The starting design is a 123-residue nanobody set against a reverse transcriptase-like protein from Bacillales. No experiment stands behind what follows: structures and outcomes alike are computed predictions.

Target sequence: MEVFVDGASAGNPGPSGAGIVLKAEGIYEQFAIPLAVMTNHEAEFIAIKLGLEEAIKKQATLIRLYSDSKVAIEAIHKRHAKNPLFKPHLEAILEMADSFELFFAEWRNVSQNKQADQLARQAIKKQKQPGVK

Starting nanobody, numbered sequentially rather than by an antibody scheme: QVQLVESGGGLVQAGGSLRLSCAASGFTISDRASGWYRQAPGKEREFVAAILGSDDDTYYADSVKGRFTISRDNAKNTVYLQMNSLKPEDTAVYYCAVKREGRGSRGRGYLYWGQGTQVTVSS

The binder's framework residues Tyr37, Glu44 and Phe47 rest on target strands, covering Leu62, Arg64, Phe104 and Trp107. All three binder loops converge on target Glu101, through Ala33 in CDR1, Leu52 to Ser54 in CDR2, and Lys99 in CDR3. Farther along CDR3, Ser105 and Tyr110 reach target Arg79. Each variant is compared with the current lead, initially this design.

## Position 106

True or false: would p.Arg106Leu favor binding? False; it is predicted to disfavor it, and the start remains the lead. This CDR3 arginine only grazes target Arg79, and the leucine variant finds no reliable pose. A greasy side chain may suit an exposed loop poorly, but so faint a contact explains little.

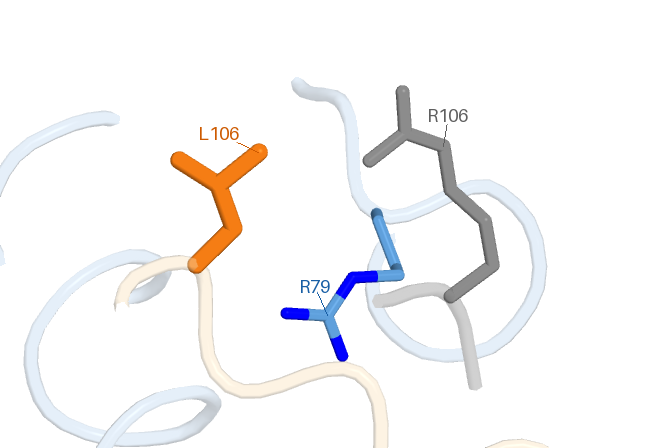
Binder p.Arg106Leu laid onto the earlier pose near Arg79, with the old side chain gray, the new one orange and target residues blue. Each close-up shows one of several predicted models, with close polar atoms joined by dashes; only those that persist from model to model count as bonds in the text.

## Position 33

Imagine a binder that differs only by p.Ala33Gly: how would its affinity compare? It is predicted to be higher, and this becomes the current lead. In CDR1, alanine packs against target Glu101 and Leu102, whereas glycine hardly reaches them. Binder Arg106 now packs against and hydrogen-bonds to target His80, while binder Lys99 loses its bond to the target's Glu101 backbone. Removing a methyl group may let the loops settle more comfortably.

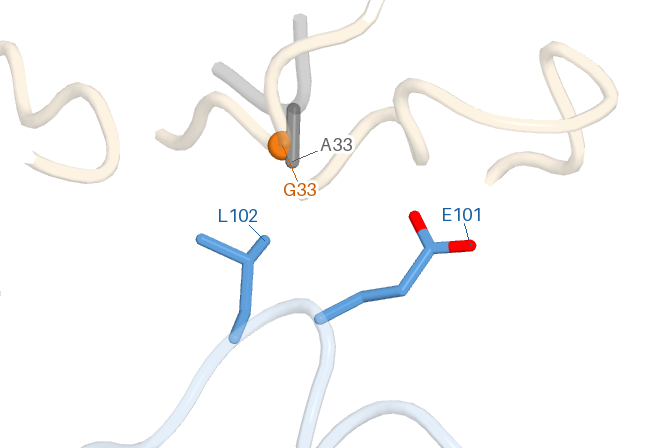
Binder p.Ala33Gly beside target Glu101 and Leu102.

## Positions 33 and 99

Would dropping p.Gly33Ile + p.Lys99Arg from the panel mean missing a better binder? No; predicted binding declines sharply. In the lead, binder Gly33 lies beside target Glu101 and Leu102, and Lys99 hydrogen-bonds to the target backbone at Asp98 and Phe100. The variant has no dependable pose. Both substitutions add bulk around target Glu101, and this pair cannot apportion the blame.

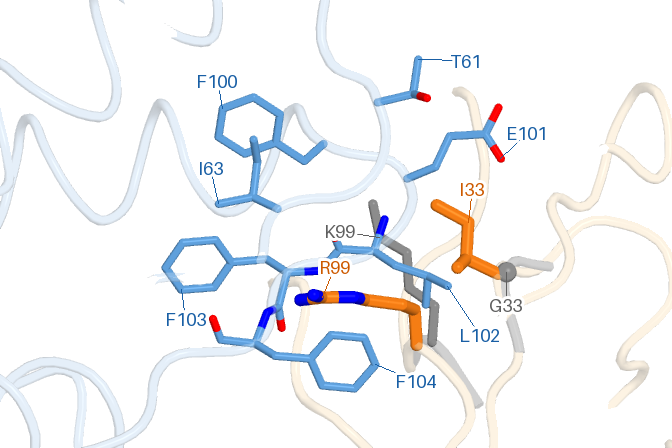
Binder p.Gly33Ile + p.Lys99Arg laid onto the earlier pose, near target Phe100, Glu101 and Leu102.

## Position 110

Is p.Tyr110Pro an improvement over the current lead? No, it is predicted to be on par and is not adopted. The CDR3 tyrosine packs against target Phe103; proline merely brushes target Arg79 and Asp98, and the pose shifts. Binder Arg103 loses its salt bridge to target Asp98, and binder Gly104 and Arg106 lose hydrogen bonds. Binder Tyr37 gains one to the target's Ala105 backbone, perhaps compensating.

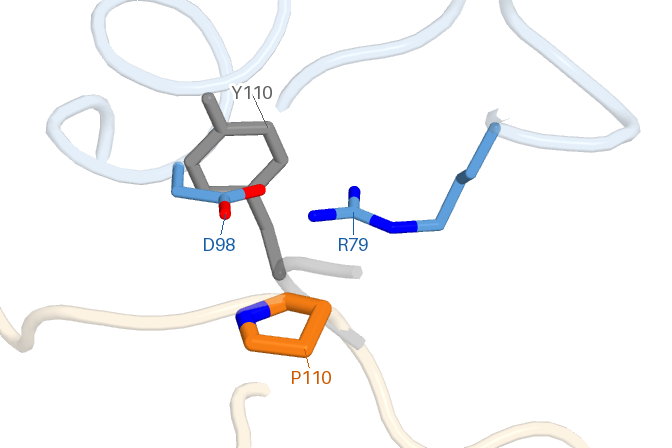
Binder p.Tyr110Pro near target Arg79 and Asp98, with the old binder laid onto the new pose.

## Position 106 again

Is this a worse binder after p.Arg106Asn? Yes, it is predicted to bind worse. Arginine reaches target His80, while the shorter asparagine holds no lasting contact. Binder Leu52 gains packing on target Leu62, but CDR3 loses its links to target Asp98, Arg79 and Phe104. Since leucine also fares poorly, arginine's length or charge may help position this loop.

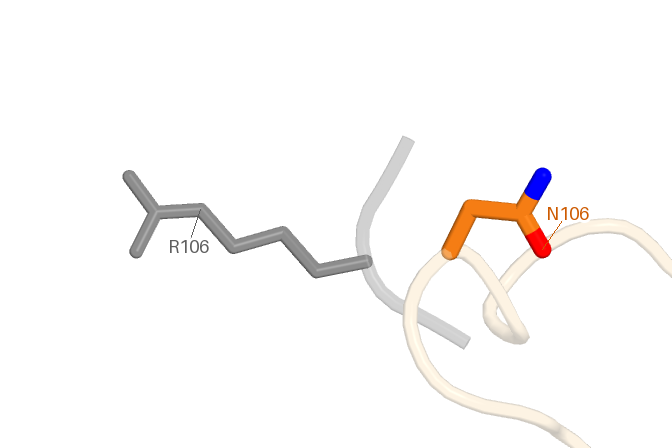
Binder p.Arg106Asn, with the old binder laid onto the new pose and no target residue close enough to draw.

## Position 34

True or false: would p.Ser34Arg favor binding over the current lead? False; the prediction is weaker binding. Either side chain at this CDR1 position scarcely meets target Leu102. Elsewhere, binder Arg32 gains packing on target Glu101, but binder Ser54 loses its hydrogen bond there, and CDR3 loses bonds to target Asp98 and Arg79. The long, charged side chain may unsettle neighboring loops.

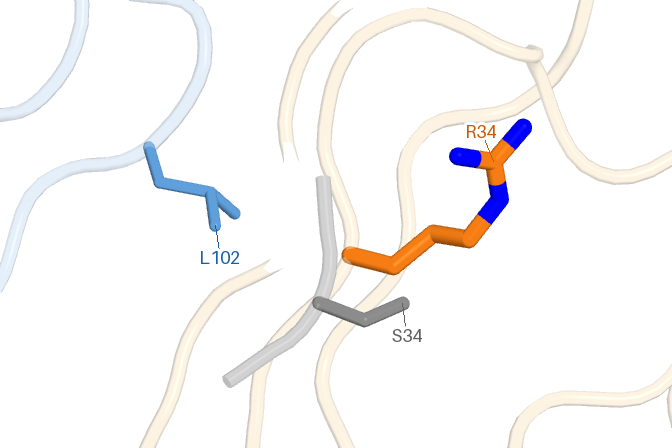
Binder p.Ser34Arg beside target Leu102.

## Position 105

Suppose the only difference is p.Ser105His: what happens to affinity? It is predicted to stay roughly unchanged, so the lead stands. Serine and histidine both skim target Arg79, and no other contact changes. This part of CDR3 apparently has room for a ring but gains nothing from it.

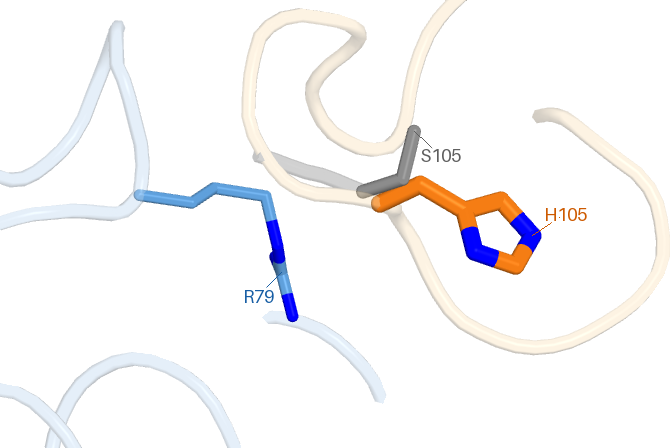
Binder p.Ser105His beside target Arg79.

## Position 111

Would leaving out p.Leu111Arg cost us a better binder? No; it is predicted to bind far worse. This CDR3 leucine packs against target Phe104, and with arginine no convincing pose emerges. The likely cause is a charge forced into a hydrophobic contact, where it would have to shed water.

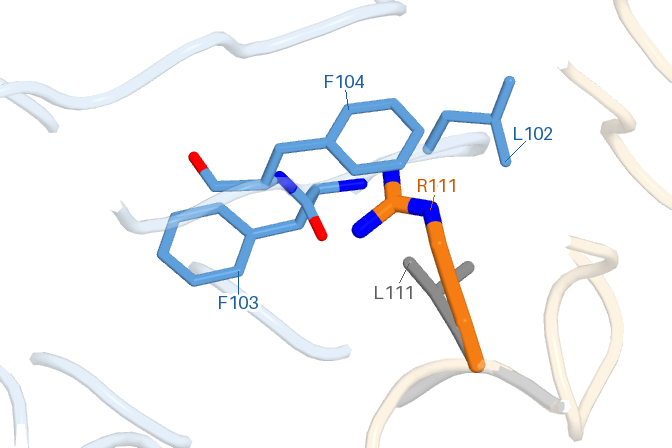
Binder p.Leu111Arg laid onto the earlier pose, near target Leu102, Phe103 and Phe104.

## Positions 33 and 103

Does p.Gly33Ala + p.Arg103Gly improve on the current lead? No, it is a large predicted step backward, without a trustworthy pose. Alanine restores the methyl group beside target Glu101 and Leu102. Glycine removes a CDR3 arginine that forms a salt bridge with target Asp98, despite lying near the like-charged target Arg79. The starting design docks with Ala33, so losing Arg103 probably contributes, though it is not tested alone on this lead.

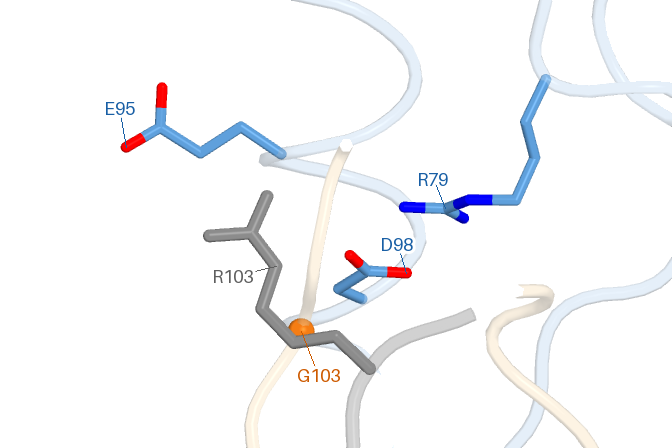
Binder p.Arg103Gly near target Arg79, Glu95 and Asp98.

## Positions 33 and 99 again

Is binding worse after p.Gly33Val + p.Lys99Tyr? Yes, far worse in the prediction, with no settled pose. Valine adds a branched side chain beside target Glu101 and Leu102. Tyrosine replaces the flexible lysine that donates hydrogen bonds to the target backbone at Asp98 and Phe100. Either change could be responsible.

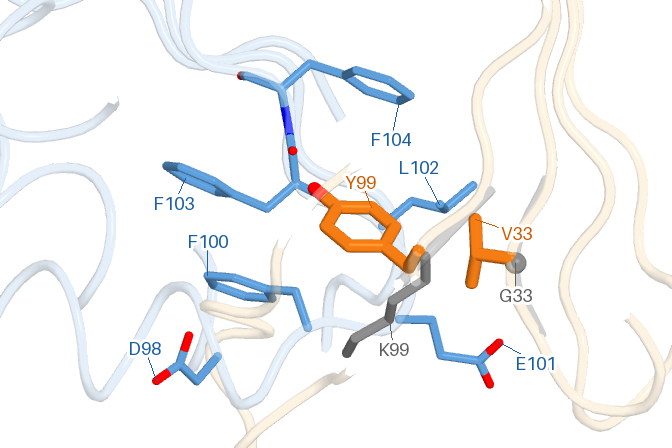
Binder p.Gly33Val + p.Lys99Tyr laid onto the earlier pose, near target Asp98, Phe100, Glu101 and Leu102.

## Position 33 alone

True or false: would p.Gly33Ile by itself favor binding? False; it is predicted to disfavor it strongly. Glycine's light touch on target Glu101 and Leu102 gives way to no credible pose, so isoleucine does damage even with binder Lys99 intact. Glycine also beats alanine, suggesting that there is little room here for any side chain.

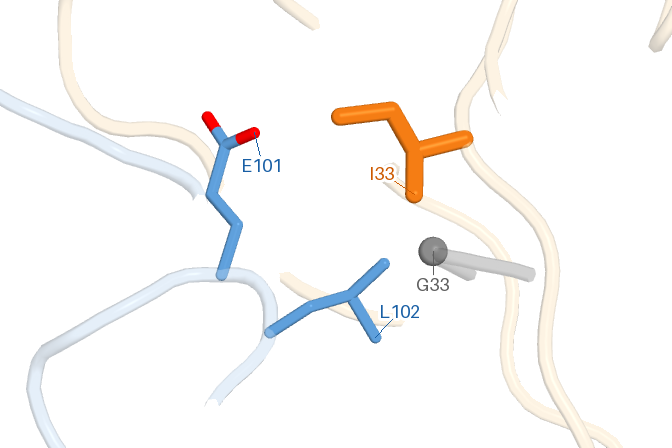
Binder p.Gly33Ile beside target Glu101 and Leu102.

## Position 50

Picture the current lead with only p.Ala50Met changed: how does affinity compare? It is predicted to be much lower. This CDR2 alanine packs against target Leu62, and the methionine variant fails to dock consistently. Both residues are hydrophobic, so size is the probable obstacle.

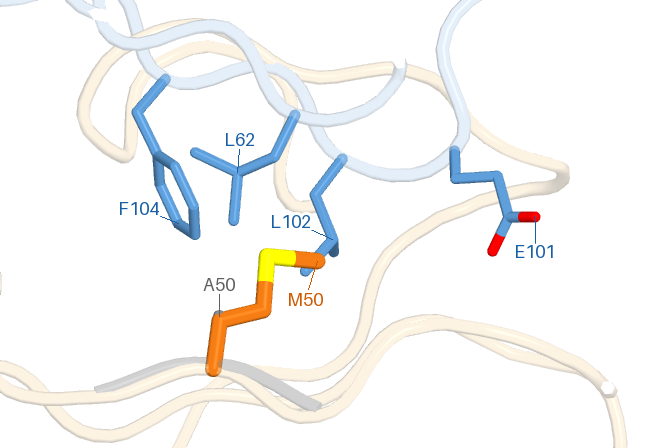
Binder p.Ala50Met laid onto the earlier pose, near target Leu62, Glu101, Leu102 and Phe104.

## Position 52

If p.Leu52Phe were dropped, would we miss a better binder? No; predicted binding falls steeply. The CDR2 leucine packs against target Glu101, whereas phenylalanine leaves the pose uncertain. A broad, rigid ring may not fit where leucine does.

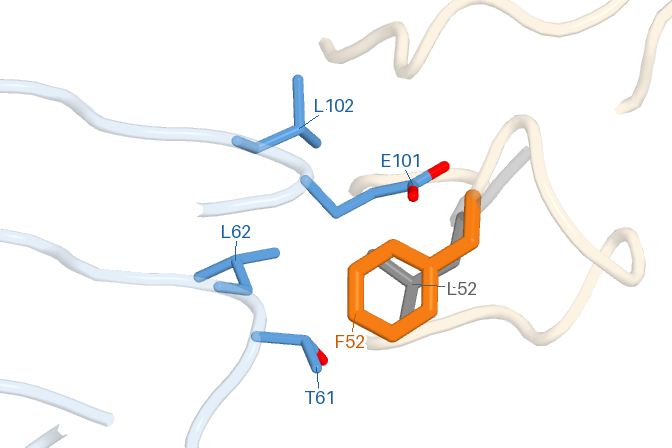
Binder p.Leu52Phe near target Thr61, Leu62, Glu101 and Leu102.

## Positions 107 and 108

Is p.Gly107Asp + p.Arg108Phe an improvement? No, it is predicted to be a step backward. In CDR3, Gly107 makes a backbone hydrogen bond with target Lys78, while aspartate only brushes target Arg79 and Asp98. Phenylalanine packs against target Phe103, where arginine merely skirts target Arg79. However, binder Arg103 and Arg106 lose their bonds to target Asp98 and His80. The new aromatic contact apparently cannot offset these losses, which cannot be assigned to either substitution.

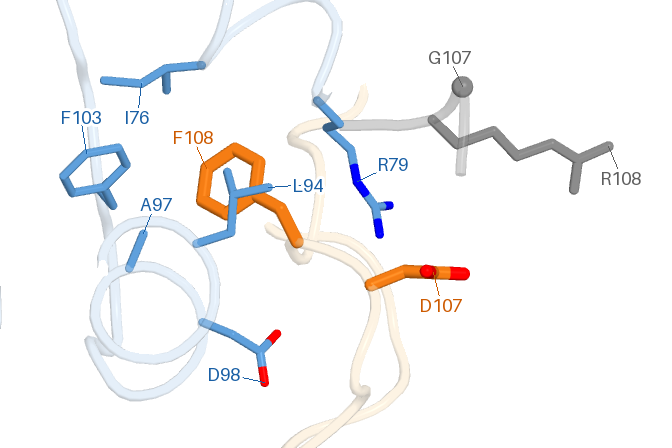
Binder p.Gly107Asp + p.Arg108Phe near target Arg79, Asp98 and Phe103, with the old binder laid onto the new pose.

## Positions 52 and 108

Does p.Leu52Phe + p.Arg108Ser make a worse binder? Yes, a far worse one by prediction. Binder Leu52 packs on target Glu101 and Arg108 hardly meets target Arg79; with both replaced, no reliable pose remains. Phe52 alone does comparable harm, so we learn only that serine does not rescue it.

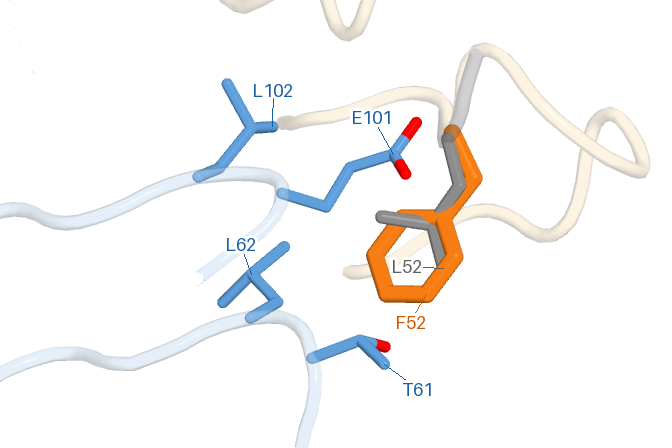
Binder p.Leu52Phe beside target Thr61, Leu62, Glu101 and Leu102.

## Position 34 again

True or false: would p.Ser34Ile favor binding? True, as predicted, and it becomes the current lead, retaining Gly33. Isoleucine, like serine, only grazes target Leu102, so the gains lie elsewhere. The binder's Gly33 backbone now hydrogen-bonds to target Glu101, its Arg45 packs on target Phe104, and its Leu52 on target Leu62. A branched hydrophobic residue may brace the base of CDR1 in a way that arginine does not.

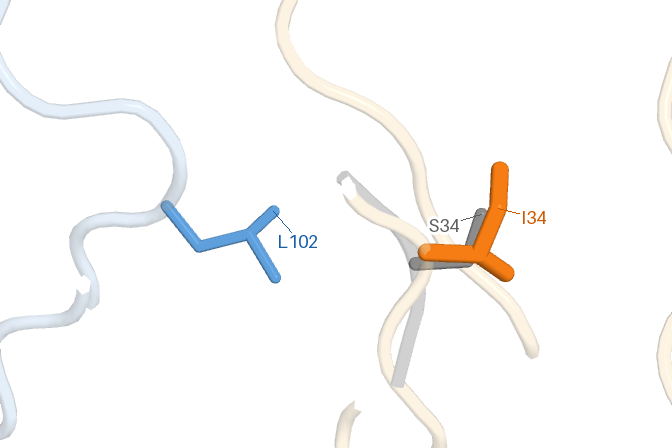
Binder p.Ser34Ile beside target Leu102.

## Position 107

Imagine changing only p.Gly107Glu: how would affinity compare with the current lead? It is predicted to be lower. Glycine's backbone bond with target Lys78 gives way to glancing contacts with target His77, Lys78 and Arg79, and binder Arg106 stops packing on target His80. An acid looks attractive near those basic residues, yet both variants with one here fare worse. The loop may depend on glycine's flexibility.

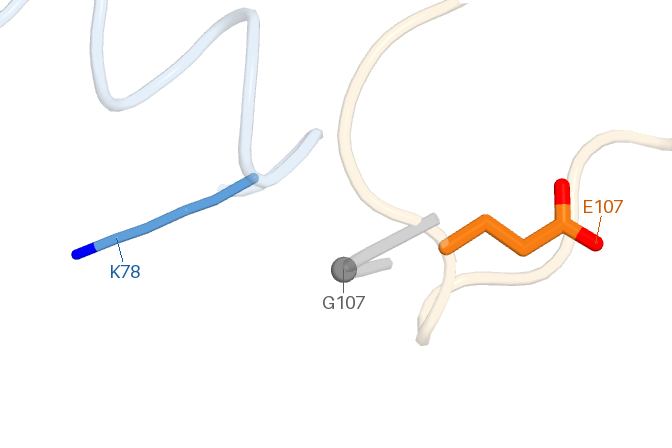
Binder p.Gly107Glu beside target Lys78.

## Positions 55 and 110

Would dropping p.Asp55Glu + p.Tyr110Pro mean missing a better binder? Yes; it is predicted to bind far better and becomes the current lead. Neither acid at CDR2 position 55 keeps a contact with the target. In CDR3, tyrosine packs on target Ala97, Asp98 and Phe103, whereas proline packs on target Arg79.

Binder Lys99 gains a hydrogen bond to the target's Ala97 backbone, and binder Ala50 packs on target Leu62. Against that, binder Arg106 loses packing on target His80, Gly107 loses its bond with target Lys78, and binder Glu46 approaches the like-charged target Glu106. Proline may stiffen CDR3 helpfully, but it is neutral on the earlier lead and Glu55 is never tried alone, so neither can take the credit.

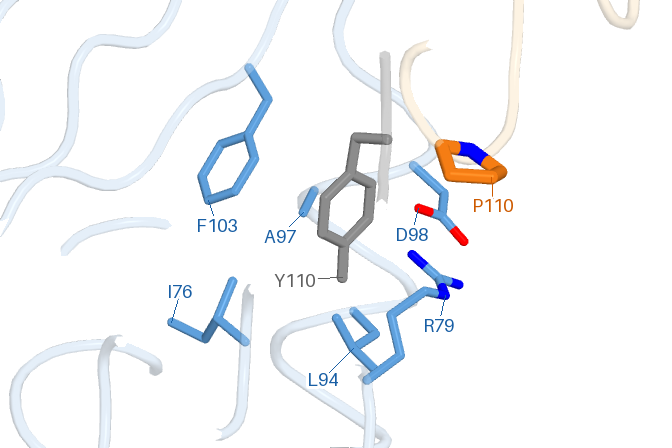
Binder p.Tyr110Pro near target Arg79, Ala97, Asp98 and Phe103.

## What this target wants

The best design carries p.Ala33Gly + p.Ser34Ile + p.Asp55Glu + p.Tyr110Pro. It is predicted to bind far better than the start, with a confidently modelled interface.

Final sequence: QVQLVESGGGLVQAGGSLRLSCAASGFTISDRGIGWYRQAPGKEREFVAAILGSEDDTYYADSVKGRFTISRDNAKNTVYLQMNSLKPEDTAVYYCAVKREGRGSRGRGPLYWGQGTQVTVSS

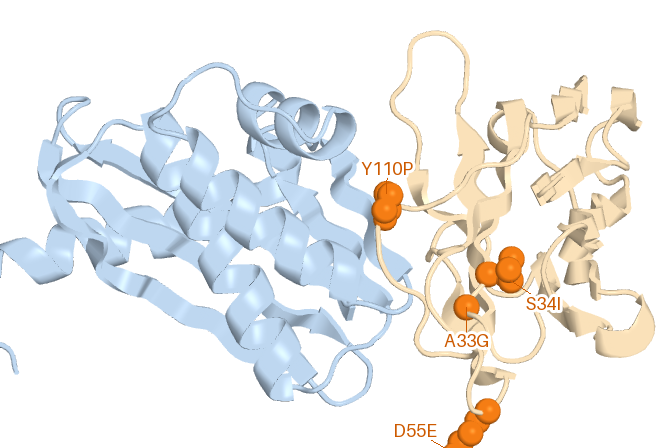
The final complex, with the target pale blue, the binder pale orange and side chains that differ from the start as orange spheres.

The predictions favor close hydrophobic cover of the target's strands. Binder Phe47, Ala50, Leu52 and Tyr59 surround target Leu62, while binder Tyr37, Arg45 and Trp113 lie against target Phe104. Position 50 does best small, and positions 52 and 111 as leucine.

They also favor hydrogen bonds involving backbone atoms. Binder Gly33 and Gly53 engage target Glu101, and binder Gly109 pairs with target Asp98. Binder Lys99 supplies a long, slender donor to the target backbone at Ala97, Asp98 and Phe100. Isoleucine at binder position 34 appears to help indirectly, and Pro110, resting on target Arg79, is favored in the company of Ile34 and Glu55.

On the binder, the predictions argue against added bulk at 33, 50 and 52, arginine at 34 or 111, an acid at 107, and leucine or asparagine in place of Arg106.